# Designing a minibinder against a bacterial metal-binding protein

The target was a bacterial metal-binding protein.

Target sequence: MEIDAVKHAGPQTLAALETLLRAVRKHSALVERTPGSFYRKSKAHLHFHEDPAGTFADLKLGAATFTRIRATTPEEQARLLALIEQSLAS

Starting binder sequence: QSVVEVIDEFFERVYVAERDRASRAELEALYNDLLRVRAEYREELGQLSEKRQKEFEDLFSMIRELMA

A model of the two together, with the target as the first chain:
């Protein structure tokens, strides 16, 4: 498993994600502790980062481990939001 | 470096520790680093908003949860 150091999403990347983040911030189950880093029940749940290949999110989809999901394009961000909502419905 | 920046860096370190399944020894080292920050930045921490002070205190609980 690749555990390389990807960069935490910076201000420009977070600004590009504003519509998605606004939607995510509506979920009371999530606490945003730093911009783009969301916790559920005191554990990390969703964390945005950037990579030369694009913008990515680490998301727990029901397991204790993270799935890395591409979130560079509006279509990818819409799919990610649906996955985020699915992860919180259980 | 401001104390707010230090706190934000610790949140990132805790995330990385969870993602990478840091050992208990690594988590204890992180906890001890946080204790040193509390001592070094005591005055600055006391001047933060109640929300920010809670965020700082939450870091201790978060690390302990990972050690459980």
């Amino acid at each position: 498993m690749e555990i390389d150091a990807v960069k935490h999403a910076g201000p420009q990347t977070l600004a590009a994600l504003e519509t998605l983040l606004r939607a995510v911030r509506k979920h009371s189950a999530l606490v945003e502790r730093t911009p783009g880093s969301f916790y559920r029940k005191s554990k990390a749940h969703l964390h945005f980062h950037e990579d030369p290949a694009g913008t990515f999110a680490d998301l727990k989809l029901g397991a204790a481990t993270f799935t890395r999901i591409r979130a560079t394009t509006p279509e990818e961000q819409a799919r990610l939001l649906a996955l985020i909502e699915q992860s919180l419905a259980s | 470096q401001s104390v707010v920046e230090v706190i934000d860096e610790f949140f990132e370190r805790v995330y990385v520790a969870e993602r990478d399944r840091a050992s208990r020894a690594e988590l204890e080292a992180l906890y001890n680093d946080l204790l040193r920050v509390r001592a070094e930045y005591r005055e600055e921490l006391g001047q933060l908003s109640e929300k920010r002070q809670k965020e700082f205190e939450d870091l201790f609980s978060m690390i302990r949860e990972l050690m459980a």

Both the structures and the effect of every mutation were predicted by computer rather than measured.

## The margin of the interface

The first step changed D to V at position 20, in helix 1 of the binder, where the aspartate only grazed target I3. Compared with the parent, meaning the best design so far, the variant was predicted to bind more loosely and was set aside. It could not be placed reliably on the target, a result that so faint a contact did not explain.

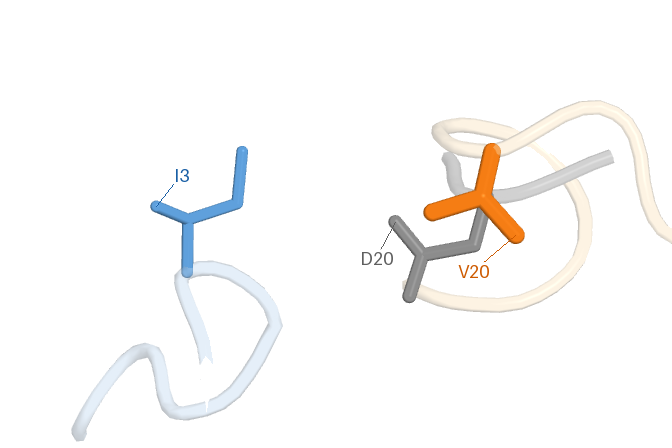
D to V at position 20 beside target I3, with the old side chain in gray, the new one in orange and the target in blue. Here and below, any dashes link polar atoms that lie close in one sampled model; a bond that most other predictions lack is treated as absent in the text.

The next step evaluated A to S at position 25, a helix 2 site with no lasting contact with the target. This binder was expected to bind about as strongly as the parent, which was retained. The serine made no lasting contact either, the likely reason it mattered so little.

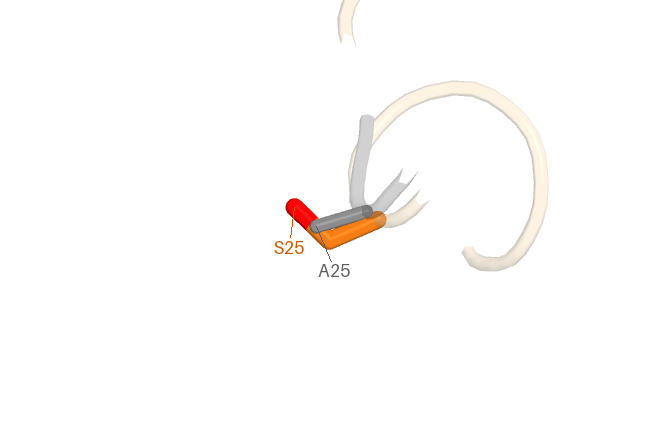
A to S at position 25, with no target residue near enough to be drawn.

## The aromatic residues of helix 1

Y to S at position 15 replaced a tyrosine that lay against target H47 and F66 and hydrogen-bonded to target D58. With serine in place, predicted binding fell sharply, and no dependable binding arrangement emerged. Serine has a hydroxyl too, but it was probably too short to reach the same partner or cover the surface under the ring.

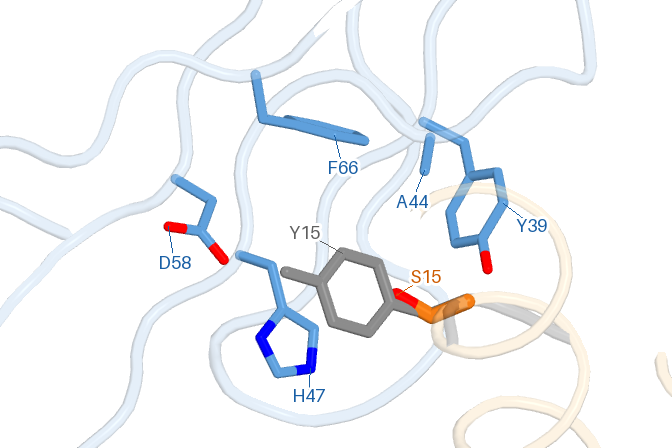
Y to S at position 15, overlaid on the parent's pose, with target Y39, A44, H47, D58 and F66.

F to Q at position 11 came together with M to D at position 62. Binder F11 had rested on target R33 and T34, and binder M62, in helix 3, on target R33 and Y39. The variant was predicted to underperform the parent, and its position on the target became uncertain. Lost hydrophobic packing was a plausible cause, though neither mutation could be blamed alone.

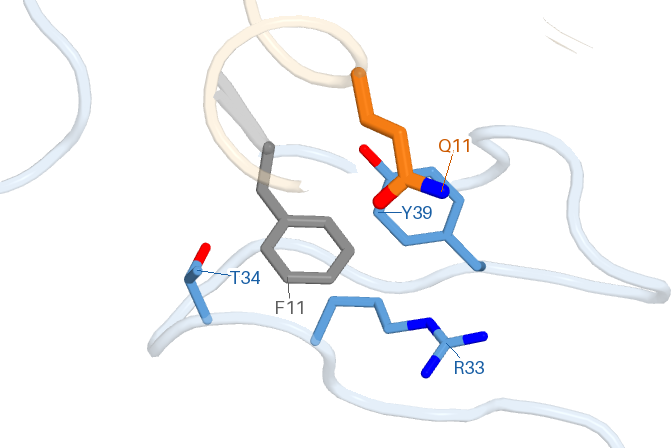
F to Q at position 11, with target R33, T34 and Y39.

## Helix 3 and target R33

E to D at position 55 shortened an acidic binder side chain that only brushed target R33. The computed verdict was a gain, and this design became the parent. D55 formed a salt bridge with target R33. Elsewhere, binder R52 gained a hydrogen bond to that arginine's backbone, while binder F11 and M62 settled against target Y39 and S42, respectively. The benefit may have come from this wider adjustment as much as from the charge pair.

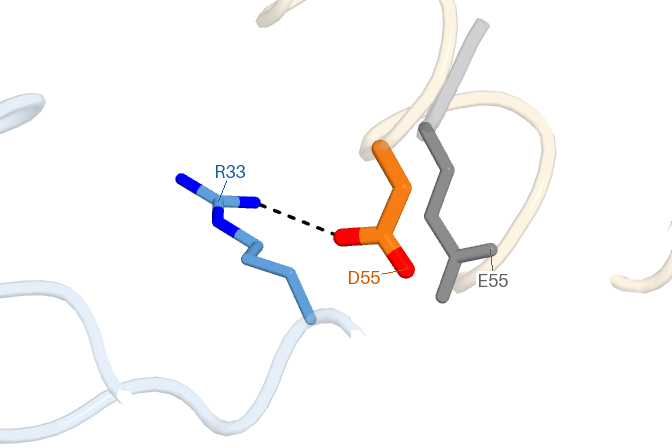
E to D at position 55, beside target R33.

R to P at position 52 replaced the binder arginine that now hydrogen-bonded to the backbone of target R33. The mutation was predicted to lower affinity. Proline found no consistent partner, and binder E18 and L66 both lost their packing against target K43. Proline cannot donate a hydrogen bond and can distort a helix, and either property could have contributed.

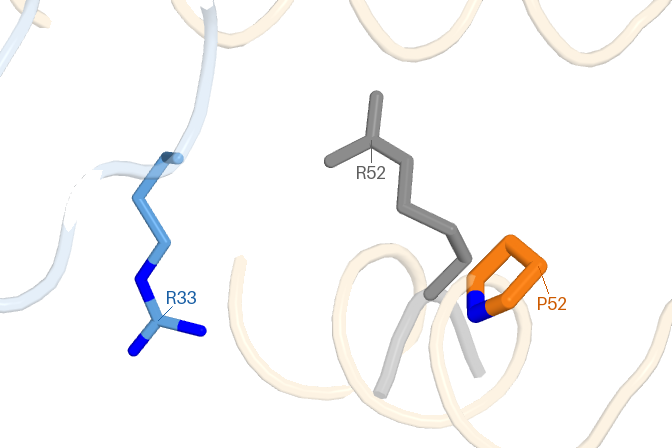
R to P at position 52, beside target R33.

The following step combined D to E at position 55 with D to G at position 58. Both binder aspartates had formed salt bridges with target R33, and the one at 58 also lay against it. Relative to the parent, the pair gave looser modelled binding. E55 kept its salt bridge, but G58 made no lasting contact. Helix 1 gained contacts with target S37 and A44 through E12 and Y15, while losing others through F11 and E18. Glycine removes a charge and tends to weaken helices, which made it a suspect, although it was not tested alone.

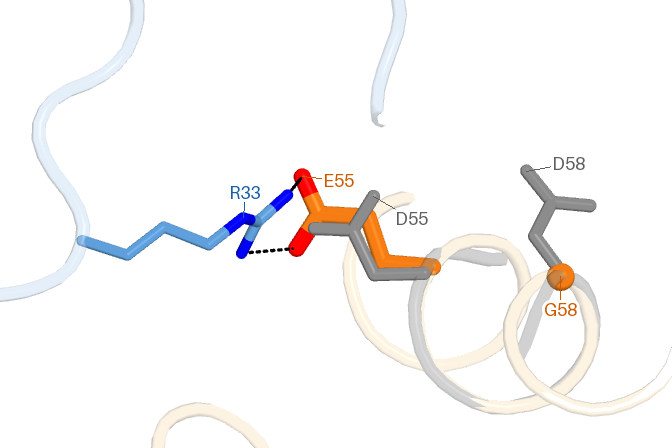
D to E at position 55 and D to G at position 58 near target R33, with the parent overlaid on the new pose.

## Helix 1 around target F66 and K60

R to N at position 19 altered a binder arginine that leaned on target F66 and sat near the likewise positive target R68. This binder was expected to bind far more weakly than the parent. N19 still touched target F66, but binder E18 and L66 lost their packing on target K43. Removing an apparent repulsion had not helped, and the contacts did not account for the size of the loss.

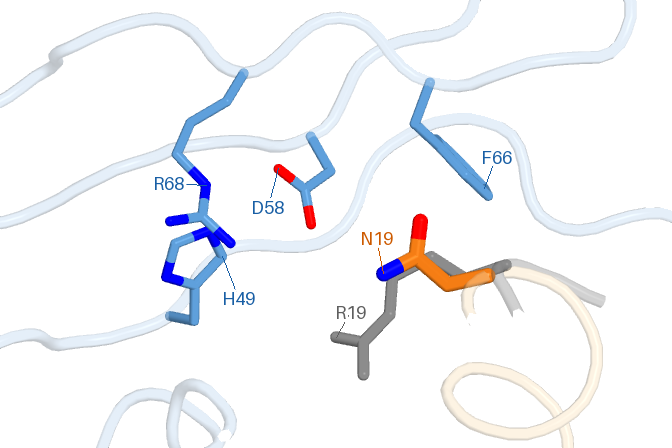
R to N at position 19, with target H49, D58, F66 and R68.

E to R at position 18 reversed a charge on the binder. The glutamate had formed a salt bridge with target K60, lain against target K43 and hydrogen-bonded to the backbone of target A44. With arginine there, computed binding dropped steeply, and the binder could not be placed with confidence. A positive side chain was probably repelled by the two lysines.

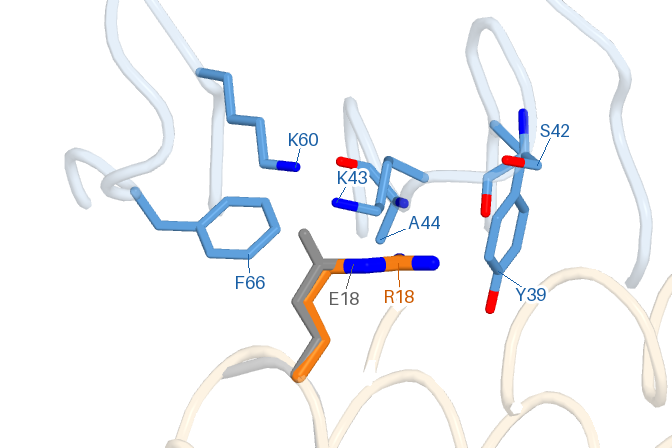
E to R at position 18, overlaid on the parent's pose, with target residues including K43, A44 and K60.

F to Y at position 11 was paired with R to I at position 19. Binder F11 had contacted target R33, T34 and Y39, and binder R19 had rested on target F66. The variant was predicted to underperform the parent by a wide margin. Y11 lay against target R33, Y39 and S42, and I19 spread over target I3, V6, D58 and F66. New hydrogen bonds reached target S37 and S42, but binder E18 and R52 lost theirs to the target backbone. The added contacts apparently did not compensate, and the two mutations' effects could not be separated.

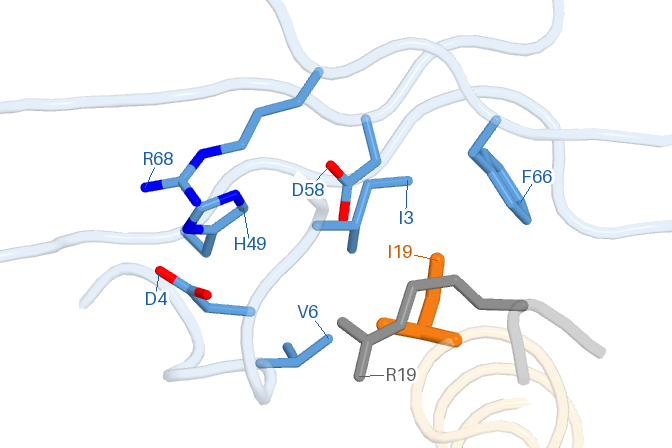
R to I at position 19, with target residues including I3, V6, D58, F66 and R68.

## The surface around target Y39 and S42

A to S at position 25 was next combined with M to N at position 62. Binder A25 had no regular partner on the target, whereas binder M62 lay against target Y39 and S42. The computed verdict was a large gain, and both mutations were carried forward into the new parent. N62 hydrogen-bonded to the backbone of target S42, while S25 stayed out of contact. Binder F11 gained packing on target S42 and binder Y15 on target A44, although some contacts with target T34 and K43 were lost. Since the serine alone had been neutral earlier, asparagine was the likely source of the gain, perhaps because its small amide could pair with the target backbone and let the rings settle closer.

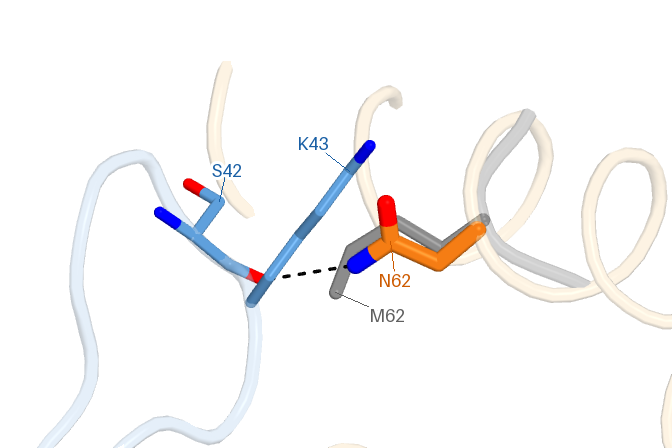
M to N at position 62 near target S42 and K43, with the previous parent overlaid on the new pose.

Y to F at position 15 came with N to M at position 62. Binder Y15 had contacted target A44, H47 and F66 and hydrogen-bonded to target D58, while binder N62 bonded to the backbone of target S42. The pair was predicted to lower affinity greatly. The binder shifted and both hydrogen bonds disappeared. F15 touched target Y39, A44 through H47, and F66, and M62 returned to target Y39. These polar links may have helped position the binder, but undoing the asparagine could itself explain much of the loss.

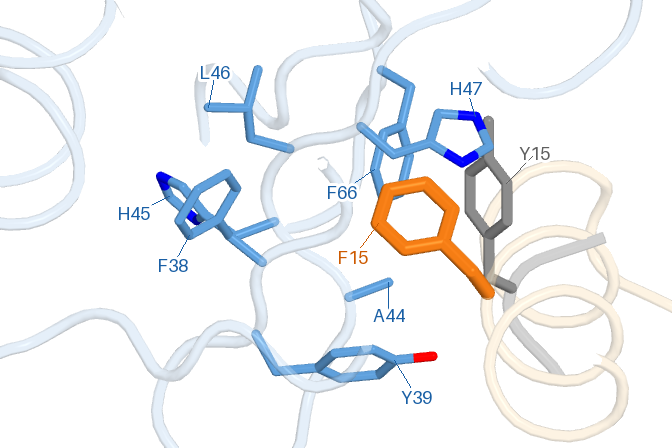
Y to F at position 15, with target residues including Y39, A44, H47 and F66.

Another step joined F to E at position 11 with E to M at position 12. Binder F11 had nestled against target R33, Y39 and S42, with a backbone hydrogen bond to Y39, while binder E12 only skimmed target H8, S37, Y39 and H47. Compared with the parent, predicted binding was much looser, and no reliable complex emerged. Placing a charge where the ring had packed was a plausible cause, though the methionine may have contributed.

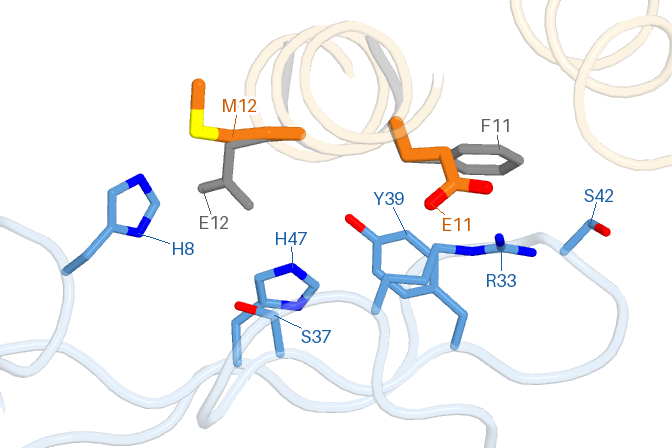
F to E at position 11 and E to M at position 12, overlaid on the parent's pose, with target H8, R33, S37, Y39, S42 and H47.

D to E at position 55 was then evaluated alone, lengthening the binder side chain that formed a salt bridge with target R33. This binder was expected to bind about as strongly as the parent, so D55 stayed. Glutamate kept the bridge and also lay along the arginine. Aspartate's earlier advantage therefore seemed to depend on the surrounding interface, since either acid now served.

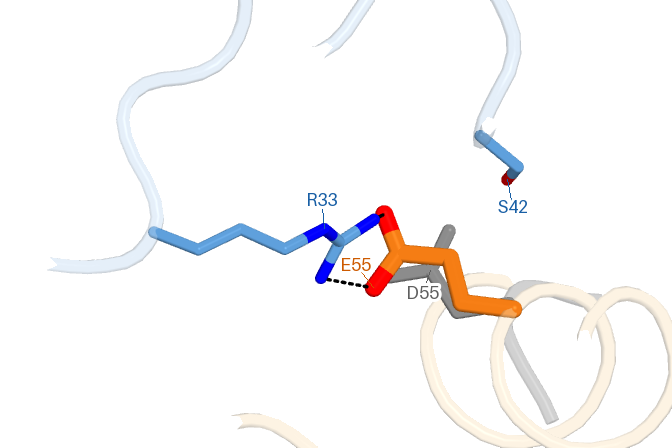
D to E at position 55, with target R33 and S42.

## The central rings and their flanks

F to N at position 11 and Y to N at position 15 exchanged two binder rings for small amides. The first ring had covered target R33, Y39 and S42, and the second target A44, H47 and F66. With both mutations in place, modelled binding fell sharply, leaving no trustworthy placement. The asparagines probably offered too little surface to replace the rings.

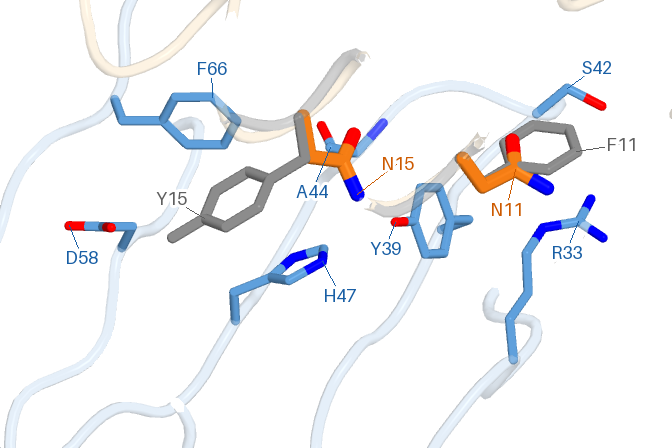
F to N at position 11 and Y to N at position 15, overlaid on the parent's pose, with target residues including R33, Y39, H47 and F66.

F to V at position 11 changed only the binder residue lying against target R33, Y39 and S42. The variant was predicted to fall far short of the parent, and how it would sit on the target was unclear. This single mutation suggested that hydrophobicity alone was not enough here. Valine lacks the reach and flat face of phenylalanine, and it is also less suited to a helix.

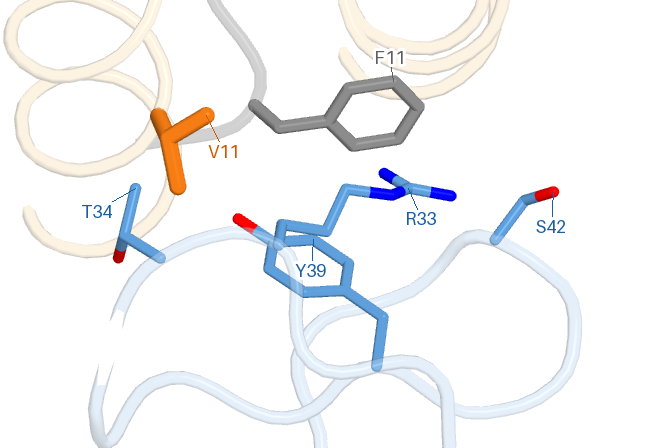
F to V at position 11, with target R33, T34, Y39 and S42.

F to L at position 11 was tested with E to K at position 18. Binder F11 had occupied the same patch, while binder E18 formed a salt bridge with target K60 and touched target F66. The computed verdict was a large loss, with no convincing bound arrangement. Both the missing ring and a lysine facing target K60 were plausible causes, in line with the single mutations at these positions.

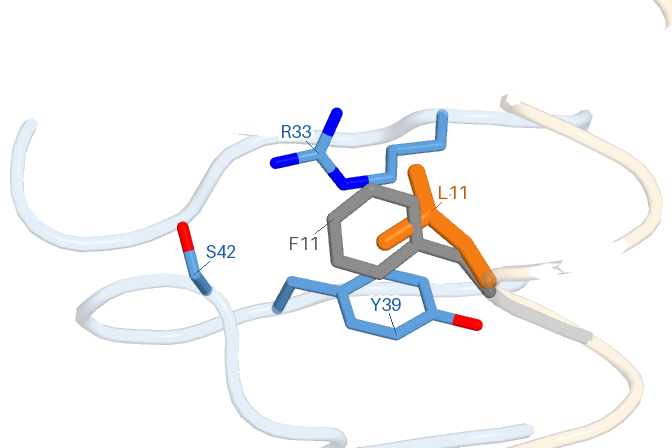
F to L at position 11, overlaid on the parent's pose, with target R33, Y39 and S42.

E to T at position 12 was combined with E to S at position 65. Binder E12 had lightly touched target H8, S37, Y39 and H47, and binder E65, in helix 3, had formed a salt bridge with target K43. The pair was predicted to roughly preserve affinity, and the parent was kept. T12 grazed target H8 and Y39, and S65 only brushed target K43. The salt bridge thus appeared dispensable, as charge pairs exposed to water often are.

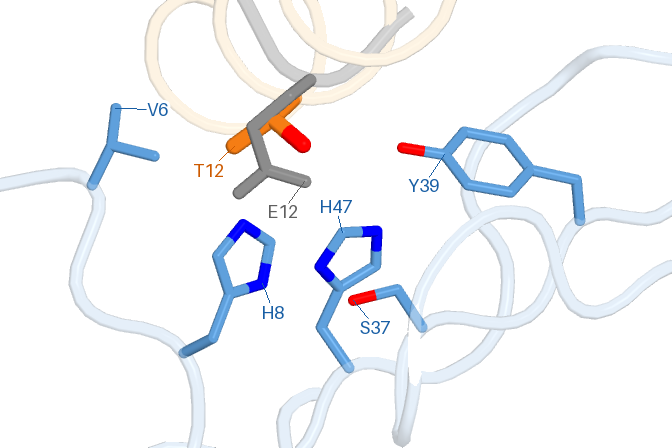
E to T at position 12, with target V6, H8, S37, Y39 and H47.

## What the target wanted from a binder

The best design carried A to S at position 25, E to D at position 55 and M to N at position 62. It was predicted to bind far better than the starting binder, and its interface was modelled with confidence.

Final binder sequence: QSVVEVIDEFFERVYVAERDRASRSELEALYNDLLRVRAEYREELGQLSEKRQKDFEDLFSNIRELMA

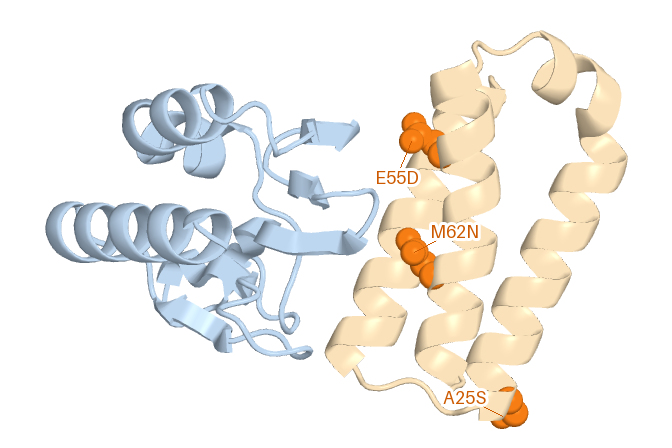
The whole final complex, with the target in pale blue, the binder in pale orange and the side chains that differ from the start as orange spheres.

On binder helix 1, the predictions favored two aromatic anchors: phenylalanine at 11 against target R33, Y39 and S42, and tyrosine at 15 against target A44, H47 and F66, with a hydrogen bond to target D58. They also favored glutamate at 18, facing target K60, and arginine at 19, resting on target F66 despite the nearby target R68.

On binder helix 3, they favored asparagine at 62, whose neutral amide reached the backbone of target S42, and an acid at 55 to pair with target R33. Binder R52 and binder D58, the latter finally hydrogen-bonded to target S42, appeared worth keeping. Binder positions 12, 25 and 65 tolerated small polar residues.

The predictions argued against small or non-aromatic side chains at binder positions 11 and 15, a positive charge at 18, asparagine at 19, valine at 20 and proline at 52. Isoleucine at 19 and glycine at 58 were also suspect, though each was seen only beside another mutation. Extra contacts alone did not ensure better predicted binding, and the largest gain came when a new hydrogen bond to the target backbone joined two intact aromatic anchors.